The target is a T9SS type A sorting domain-containing protein from Hymenobacter cellulosilyticus.

Target sequence: MGRFTLHLADAAPRTGLRLSLLDATGRTVYAQALAPTSTQVPVVVGPQPAGLYLLRLEGPNGFLATQRLVLQ

Starting antibody Fv (H: marks heavy-chain residues, L: light-chain residues and no prefix the target's, each chain numbered sequentially): VH: EVQLVESGGGLVQPGGSLRLSCVASGFTFSSYAMNWVRQAPGKGLEWLSYIRSSGSTIYYADSVKGRFTISRDNAKNSMYLQMNSLRAEDTAVYYCVRGPAQGGDVDLGDGNISWGQGTLVTVSS VL: DIVMTQSPLSLPVTPGEPASISCRSSQSLQMFGESLLDWYLQKPGQSPQLLIYLASNRASGVPDRFSGSGSGTDFTLKISRVEAEDVGVYYCMQDIEHLTFGQGTRLEIK

Co-folded model of the target and the binder:
Amino acid sequence: MGRFTLHLADAAPRTGLRLSLLDATGRTVYAQALAPTSTQVPVVVGPQPAGLYLLRLEGPNGFLATQRLVLQ
Amino acid sequence: EVQLVESGGGLVQPGGSLRLSCVASGFTFSSYAMNWVRQAPGKGLEWLSYIRSSGSTIYYADSVKGRFTISRDNAKNSMYLQMNSLRAEDTAVYYCVRGPAQGGDVDLGDGNISWGQGTLVTVSS
Amino acid sequence: DIVMTQSPLSLPVTPGEPASISCRSSQSLQMFGESLLDWYLQKPGQSPQLLIYLASNRASGVPDRFSGSGSGTDFTLKISRVEAEDVGVYYCMQDIEHLTFGQGTRLEIK
């Protein structure tokens, strides 16, 4: 189902954030602008094939946070 | 803060057995795959074993296959390494290492893995 | 297994001088449109700590004198001016299937 909760560092930016989900070939299969009000951010990416993905969160001033994700 | 605390190391004779534990805190343990990695004194890092978040998929390095068994208890936020038929070359610091997210709670940060502080196993007569 | 080969294995450096460490993988580390190559520093008596992820991104708190470059199978870690606290063993690592590590490069002040 592609549902998860992001846990952000306390110091992470709260504006200018863009979340991307990339498949193994580097294709962006989901993207969303975020303006979180807390360090816990629920996300629904919709149906995706089972497999390996990279979550990528980009922000201002070169902010980057990532996580390898297995969807089932 | 992510914390991984290994325990159960010590001195053991060749042919003996030892069970290592890793207790996790600061993250949703059941959402993550886990690894064991070791480092012999003065040597490099060697991956040993992997276990999926559910416990359903397990891999071993050839050097330990058949002698070591990885397991986890998600209710106790713990992972284990049962080591049998120990040899002198198994002497090392053993690290508990968090792997990729495989479940609903996902930490975003710089890299994909986190390390414990290690527990020393010495196999000697 | 993906084999990671580092050079040099021993790197004596005069403080304030640059240092460069090479890592080569037996297979391409390209996945997700990224190069899945991380650099770690293990200071004496400590567990490894992340310096660079995805080949070129500095981890939080890592000084800008550290930089990573490369793609595919050939990667480089550079330190523009080595300081005393940089002493330790540097490892390249990949985690596409299971973790494998370079042999380590021991950086020492001479």

All structures here were computed, and every verdict on binding is a prediction from a modeled interface rather than a measurement.

The first mutant, L:L36D + L:D95W, ranked better than the starting design and became the incumbent. L:L36 in CDR-L1 had only grazed R68, whereas aspartate formed a salt bridge with it. In CDR-L3, tryptophan gave up the salt bridge and backbone hydrogen bond that L:D95 had made to that arginine and lay against it instead. R68 thus had both a charge partner and an aromatic neighbor, a plausible reason for the gain.

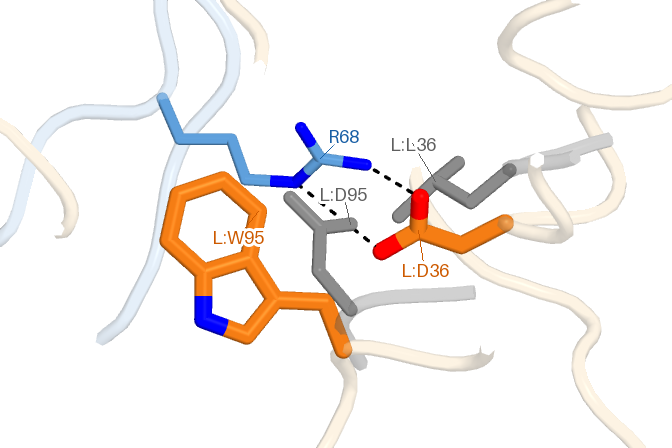
L:D95W and L:L36D around R68, with old side chains in gray, new ones in orange and target residues in blue. Dashes in these pictures mark polar contacts in a single prediction; the text follows the consensus of the predictions, so the two can differ.

H:V106H + H:L108Y was much less likely to bind, by the model. Both CDR-H3 residues had paired their backbones with the target strand around T5 and H7, with valine against F4 and Q67 and leucine nestled among L6, L55 and L57. The mutant could not be placed reliably, so its contacts are unknown. Larger, more polar rings probably fit this greasy patch poorly.

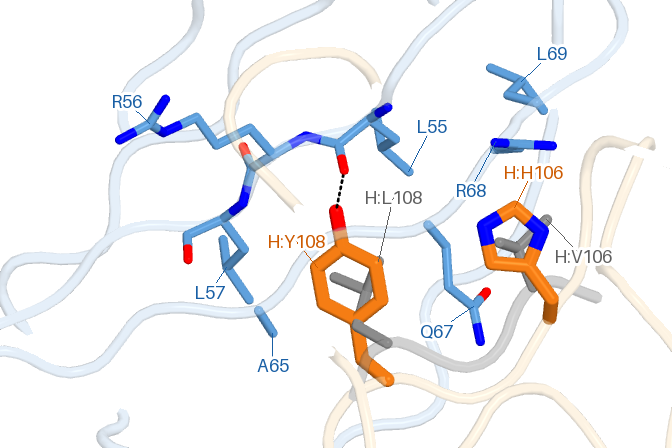
H:L108Y and H:V106H with target residues including L55, L57 and Q67.

H:V106I + H:G111N + L:W95D ranked level with the incumbent, which stayed. Isoleucine preserved the valine's contacts and also reached L55, asparagine lost the glycine's backbone hydrogen bond to R68, and L:D95 regained its salt bridge. Either these changes offset each other or none mattered much.

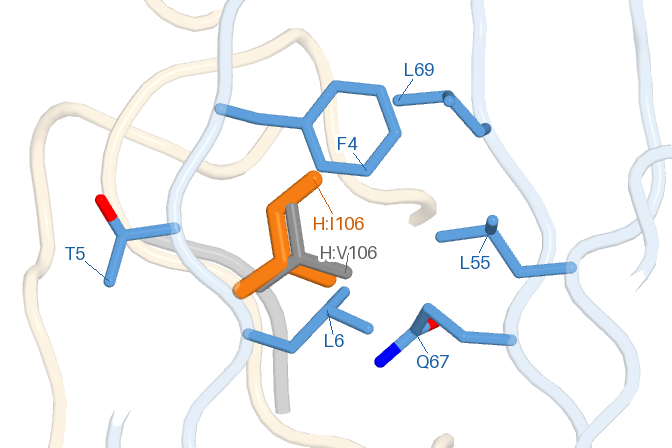
H:V106I beside F4, L55 and Q67.

H:Y32F + H:G104S was expected to hurt. Removing the tyrosine hydroxyl in CDR-H1 cost a hydrogen bond to Q67. Serine kept the glycine's backbone pairing with T5, but farther along CDR-H3, H:L108 slipped off L55 and H:G111 let go of R68. Either mutation could have been responsible.

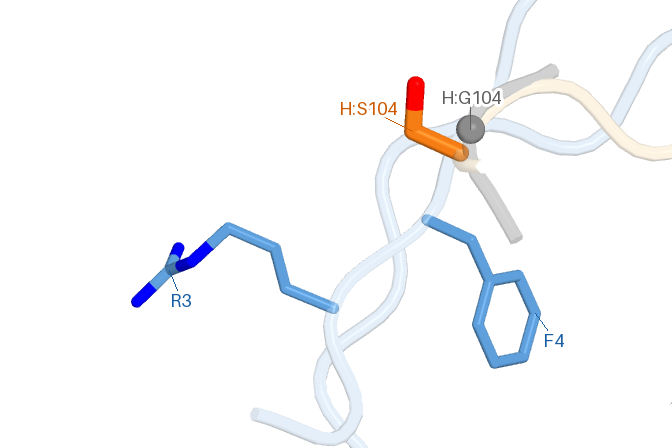
H:G104S next to R3 and F4.

With H:G104H + L:N57M, the ranking hardly moved. Histidine retained the T5 pairing and added a hydrogen bond to the R3 backbone, so H:104 apparently had room for a side chain. Methionine in CDR-L2 sat more firmly against L64 than asparagine had, while H:D105 lost some contact with H7. The incumbent was kept.

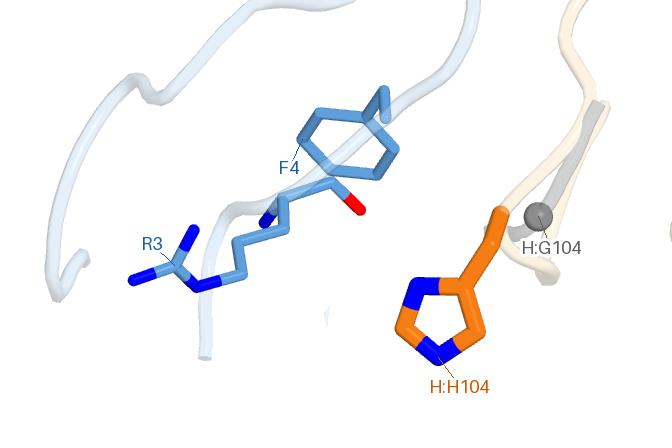
H:G104H alongside R3 and F4.

H:P100S + H:G109H ranked far worse, and the binder shifted on the target. The proline had rested on R68 and V70, contacts that serine did not maintain. The glycine had paired its backbone with T66, whereas histidine merely brushed T5 and H7. Two supports of CDR-H3 disappeared together, which likely explains the size of the drop.

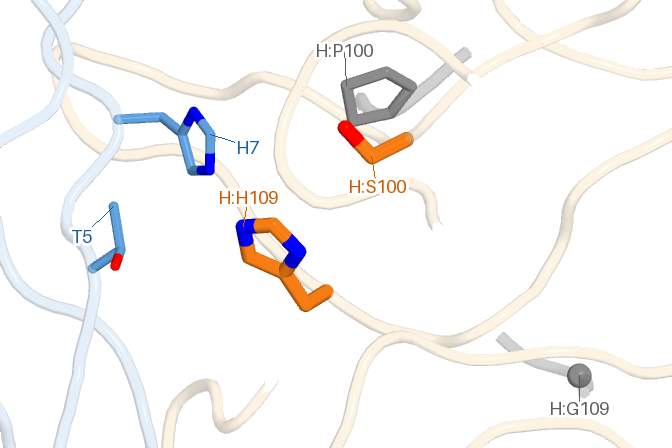
H:G109H and H:P100S near T5 and H7, with the old binder overlaid on the new pose.

The model also rated H:A101S + H:G109S + L:Y53A far less likely to bind. H:S101 held the backbone bonds to R68 and V70 but lost the alanine's contact with Q67. H:S109 traded T66 for H7 and A9, and H:D110 and H:G111 lost their backbone bonds too. Trimming the framework residue L:Y53 removed light contacts with L64 and T66. My reading is that this stretch of CDR-H3 came loose from the T66 strand.

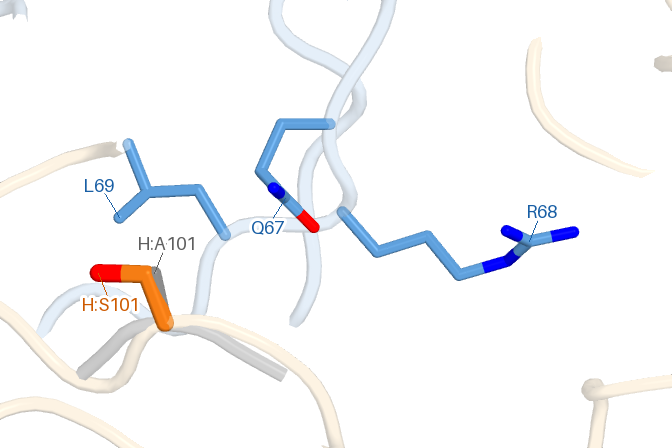
H:A101S beside Q67, R68 and L69.

H:D105G + H:D107E ranked below the incumbent. H:D105 had leaned on H7 and hydrogen-bonded to it, which a glycine side chain cannot do. The longer glutamate at H:107 took over both roles while keeping its backbone bond to Q67, but H:D110 and H:G111 lost their holds on T66 and R68. Reaching H7 from another position seemingly did not compensate.

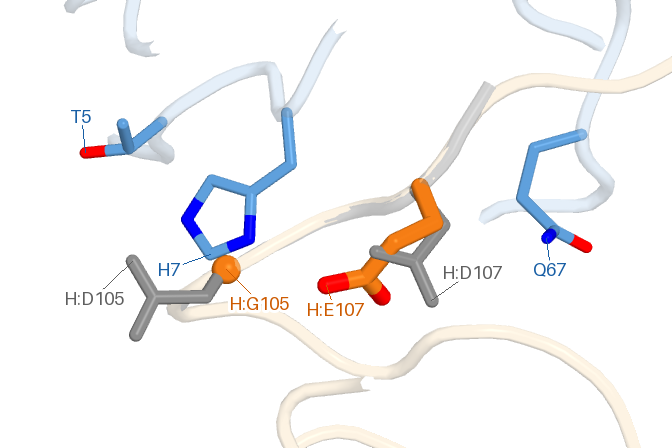
H:D107E and H:D105G with T5, H7 and Q67.

H:G109D + L:W95D was expected to hurt badly. Aspartate at H:109 lost the T66 pairing and only skimmed A9, and H:L108 left L55, although L:D95 again formed a salt bridge with R68. Since L:W95D had appeared in a neutral mutant, suspicion fell on H:G109D. Glycine may allow a backbone shape or close approach that other residues cannot.

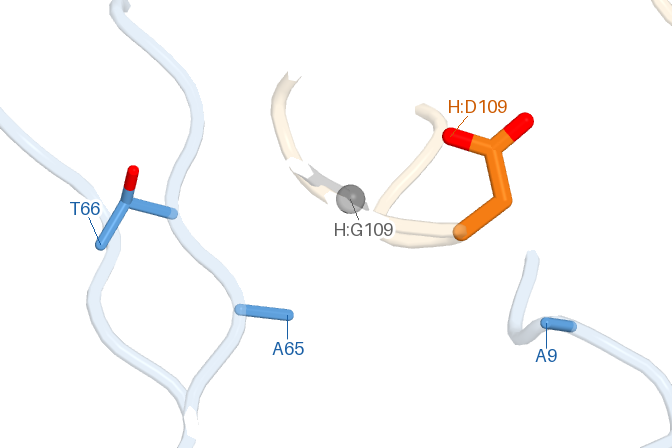
H:G109D near A9, A65 and T66.

H:G103P + L:Y53F made no clear difference and was not carried forward. Where glycine had brushed L69 and V70, proline met G2, F4 and L71, and H:G104 gained a backbone bond to R3. Phenylalanine settled against L64 more than tyrosine had. However, H:Q102 lost V70, so the added contacts may have been partly a trade.

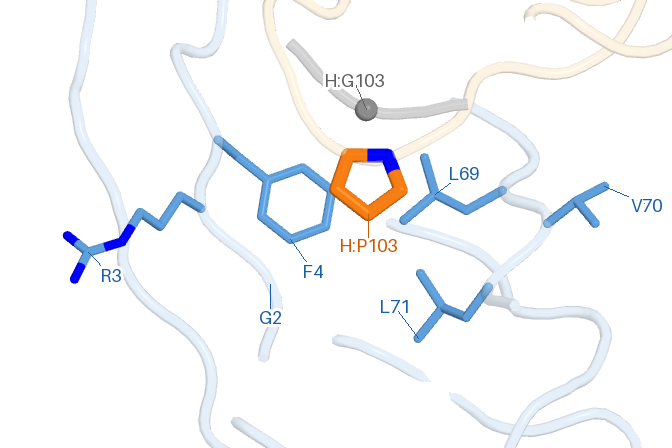
H:G103P with G2, F4 and L71.

H:Q102V + H:D105T + L:Y53Q was less likely to bind, by the model. Valine kept V70 and added Q72, and L:Q53 found a hydrogen bond to T66. Threonine, though, lost the aspartate's hydrogen bond to H7, which passed to H:D107. The backbone bonds from H:G109 through H:G111 also vanished, and these losses presumably outweighed the gains.

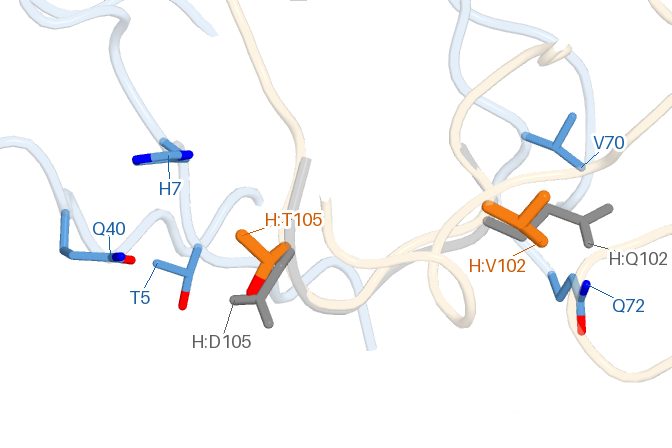
H:Q102V and H:D105T with H7, V70 and Q72.

H:V106I + H:G109S ranked worse. Isoleucine extended the valine's contacts to L55 and L69, but serine lost the T66 pairing and found no lasting replacement. H:V106I had been tolerated in an earlier combination, so losing the glycine was the likelier cause.

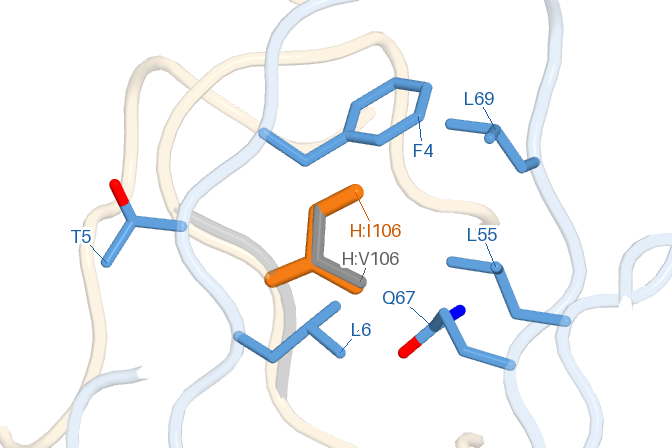
H:V106I among F4, L55, Q67 and L69.

H:L108I + L:N57R was expected to help, and it became the incumbent. Isoleucine stayed among L6, L55 and L57 and added A65, while giving up the leucine's Q67 contact and backbone bond to H7. H:D107 gained a hydrogen bond to Q67 as H:Y32 lost one. Arginine lay against L64, which asparagine had scarcely reached, but brought a positive charge close to R56. A better fit in the hydrophobic patch is conceivable, though these mixed changes do not clearly explain the gain.

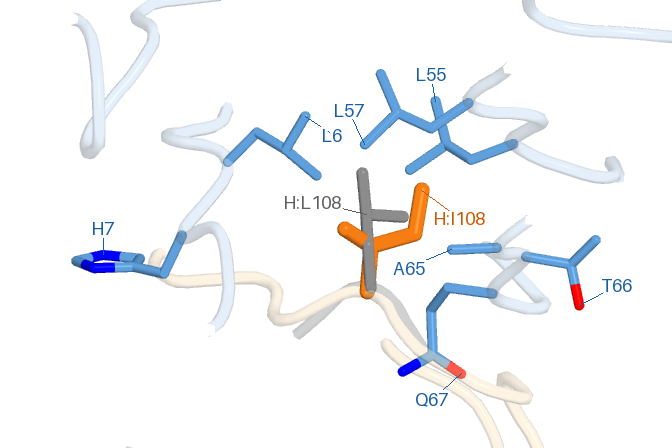
H:L108I among L6, L55, L57 and A65.

H:R52H + H:S54D + L:E97K ranked better than that incumbent and replaced it. In CDR-H2, histidine kept the arginine's hydrogen bond to Q72 and also rested against that residue. H:D54 came just within reach of Q72, which serine had not, while neither residue at L:97 engaged the target. A snugger fit around the end of the target sequence may have helped, despite H:D110 and H:G111 losing bonds to T66.

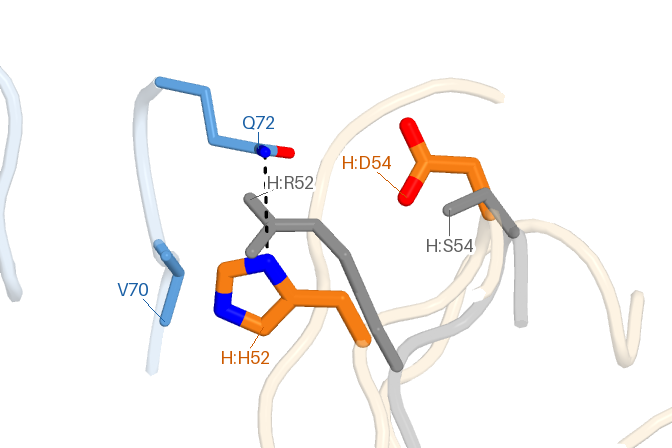
H:R52H and H:S54D near V70 and Q72.

H:D110Q + L:W95Q was predicted to be neutral, leaving the incumbent in place. H:110 exchanged a faint contact with T66 for one with L64, and glutamine lay against R68 as tryptophan had. With L:D36 present, L:95 did not seem to need an aromatic ring.

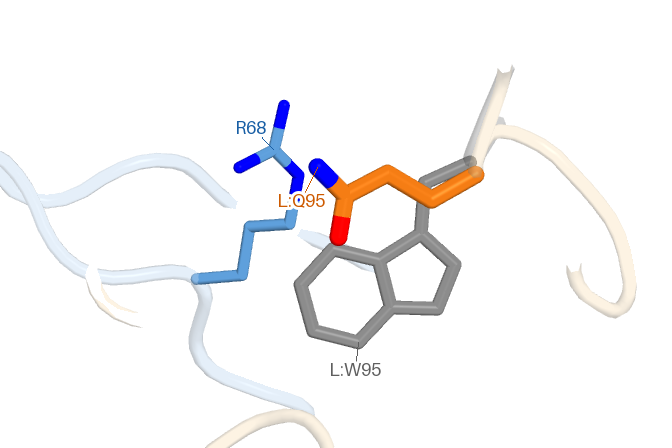
L:W95Q against R68.

H:H52R + H:D110L was expected to hurt. The restored arginine touched Q72 but lacked the histidine's hydrogen bond. Leucine met A9, where aspartate had been near T66, and H:I108 gained contacts with H7 and L8. Meanwhile H:G109 lost T66, and H:A101 and H:V106 lost Q67, suggesting that the loop had been drawn away from that strand.

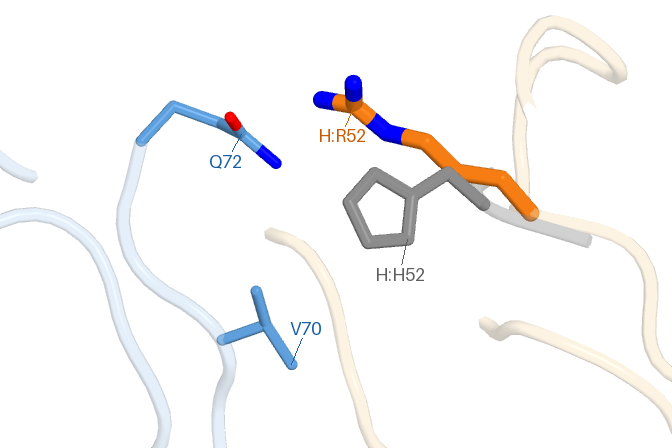
H:H52R beside V70 and Q72.

H:D105V + L:I96T came out less likely to bind, by the model. Valine could not reproduce the aspartate's hydrogen bond to H7, and H:D107 turned its side-chain bond from Q67 to H7. Threonine in CDR-L3 dropped a marginal contact with L52. This echoed the other H:D105 replacements, although none was tested alone.

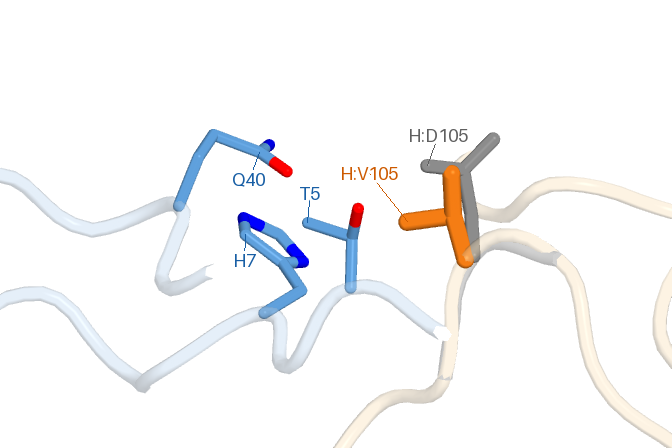
H:D105V near T5, H7 and Q40.

H:Y32V + L:F32W ranked worse. Valine lost what little contact the tyrosine still had with Q67. In CDR-L1, tryptophan remained against L52, Y53 and L54 and kept the backbone bond to A24, but swapped close contact with D23 and A24 for L22, R68 and a hydrogen bond to the L52 backbone. H:V106 and H:D107 both lost contacts with Q67, which may have cancelled any benefit from the larger ring.

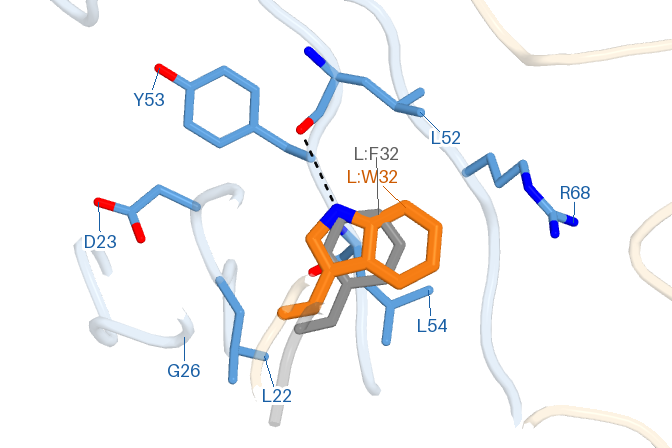
L:F32W with L22, L52, Y53, L54 and R68.

The best design overall carried H:R52H + H:S54D + H:L108I + L:L36D + L:N57R + L:D95W + L:E97K. It ranked far better than the start and had a confidently predicted interface.

Final sequence: VH: EVQLVESGGGLVQPGGSLRLSCVASGFTFSSYAMNWVRQAPGKGLEWLSYIHSDGSTIYYADSVKGRFTISRDNAKNSMYLQMNSLRAEDTAVYYCVRGPAQGGDVDIGDGNISWGQGTLVTVSS VL: DIVMTQSPLSLPVTPGEPASISCRSSQSLQMFGESDLDWYLQKPGQSPQLLIYLASRRASGVPDRFSGSGSGTDFTLKISRVEAEDVGVYYCMQWIKHLTFGQGTRLEIK

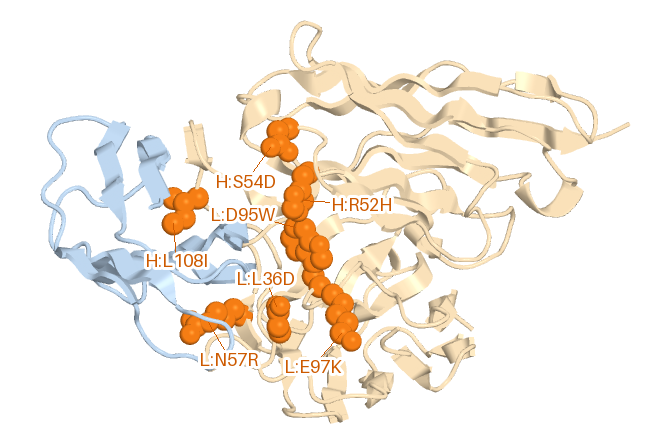
The final complex, with the target in pale blue, the binder in pale orange and side chains that differ from the start as orange spheres.

For this target, the predictions favor a CDR-H3 that pairs its backbone with two strands: H:G104 and H:V106 along T5 and H7, and H:A101, H:D107 and H:G109 along T66 to V70. Branched aliphatic side chains suit the hydrophobic patch, with valine or isoleucine at H:106 near F4, and isoleucine or leucine at H:108 among L6, L55 and L57. The preferred designs also kept proline at H:100 over R68 and V70, and aspartate at H:105 for H7.

Around that loop, the model favors an acidic partner for R68 at L:36, while L:95 appears tolerant. The best design also had histidine at H:52 for Q72, phenylalanine at L:32 against L52 to L54, glutamate at L:34 for R56, and a long side chain at L:57 over L64. Since mutations always came in groups, these individual roles remain inferences.

The predictions argue most strongly against putting bulky polar rings at H:106 and H:108 together, and against replacing H:G109. Every mutant that replaced H:D105 or H:Y32 also ranked worse. Extra side-chain contacts alone were a poor guide, especially when they came at the expense of the backbone pairing between H:G109 and T66.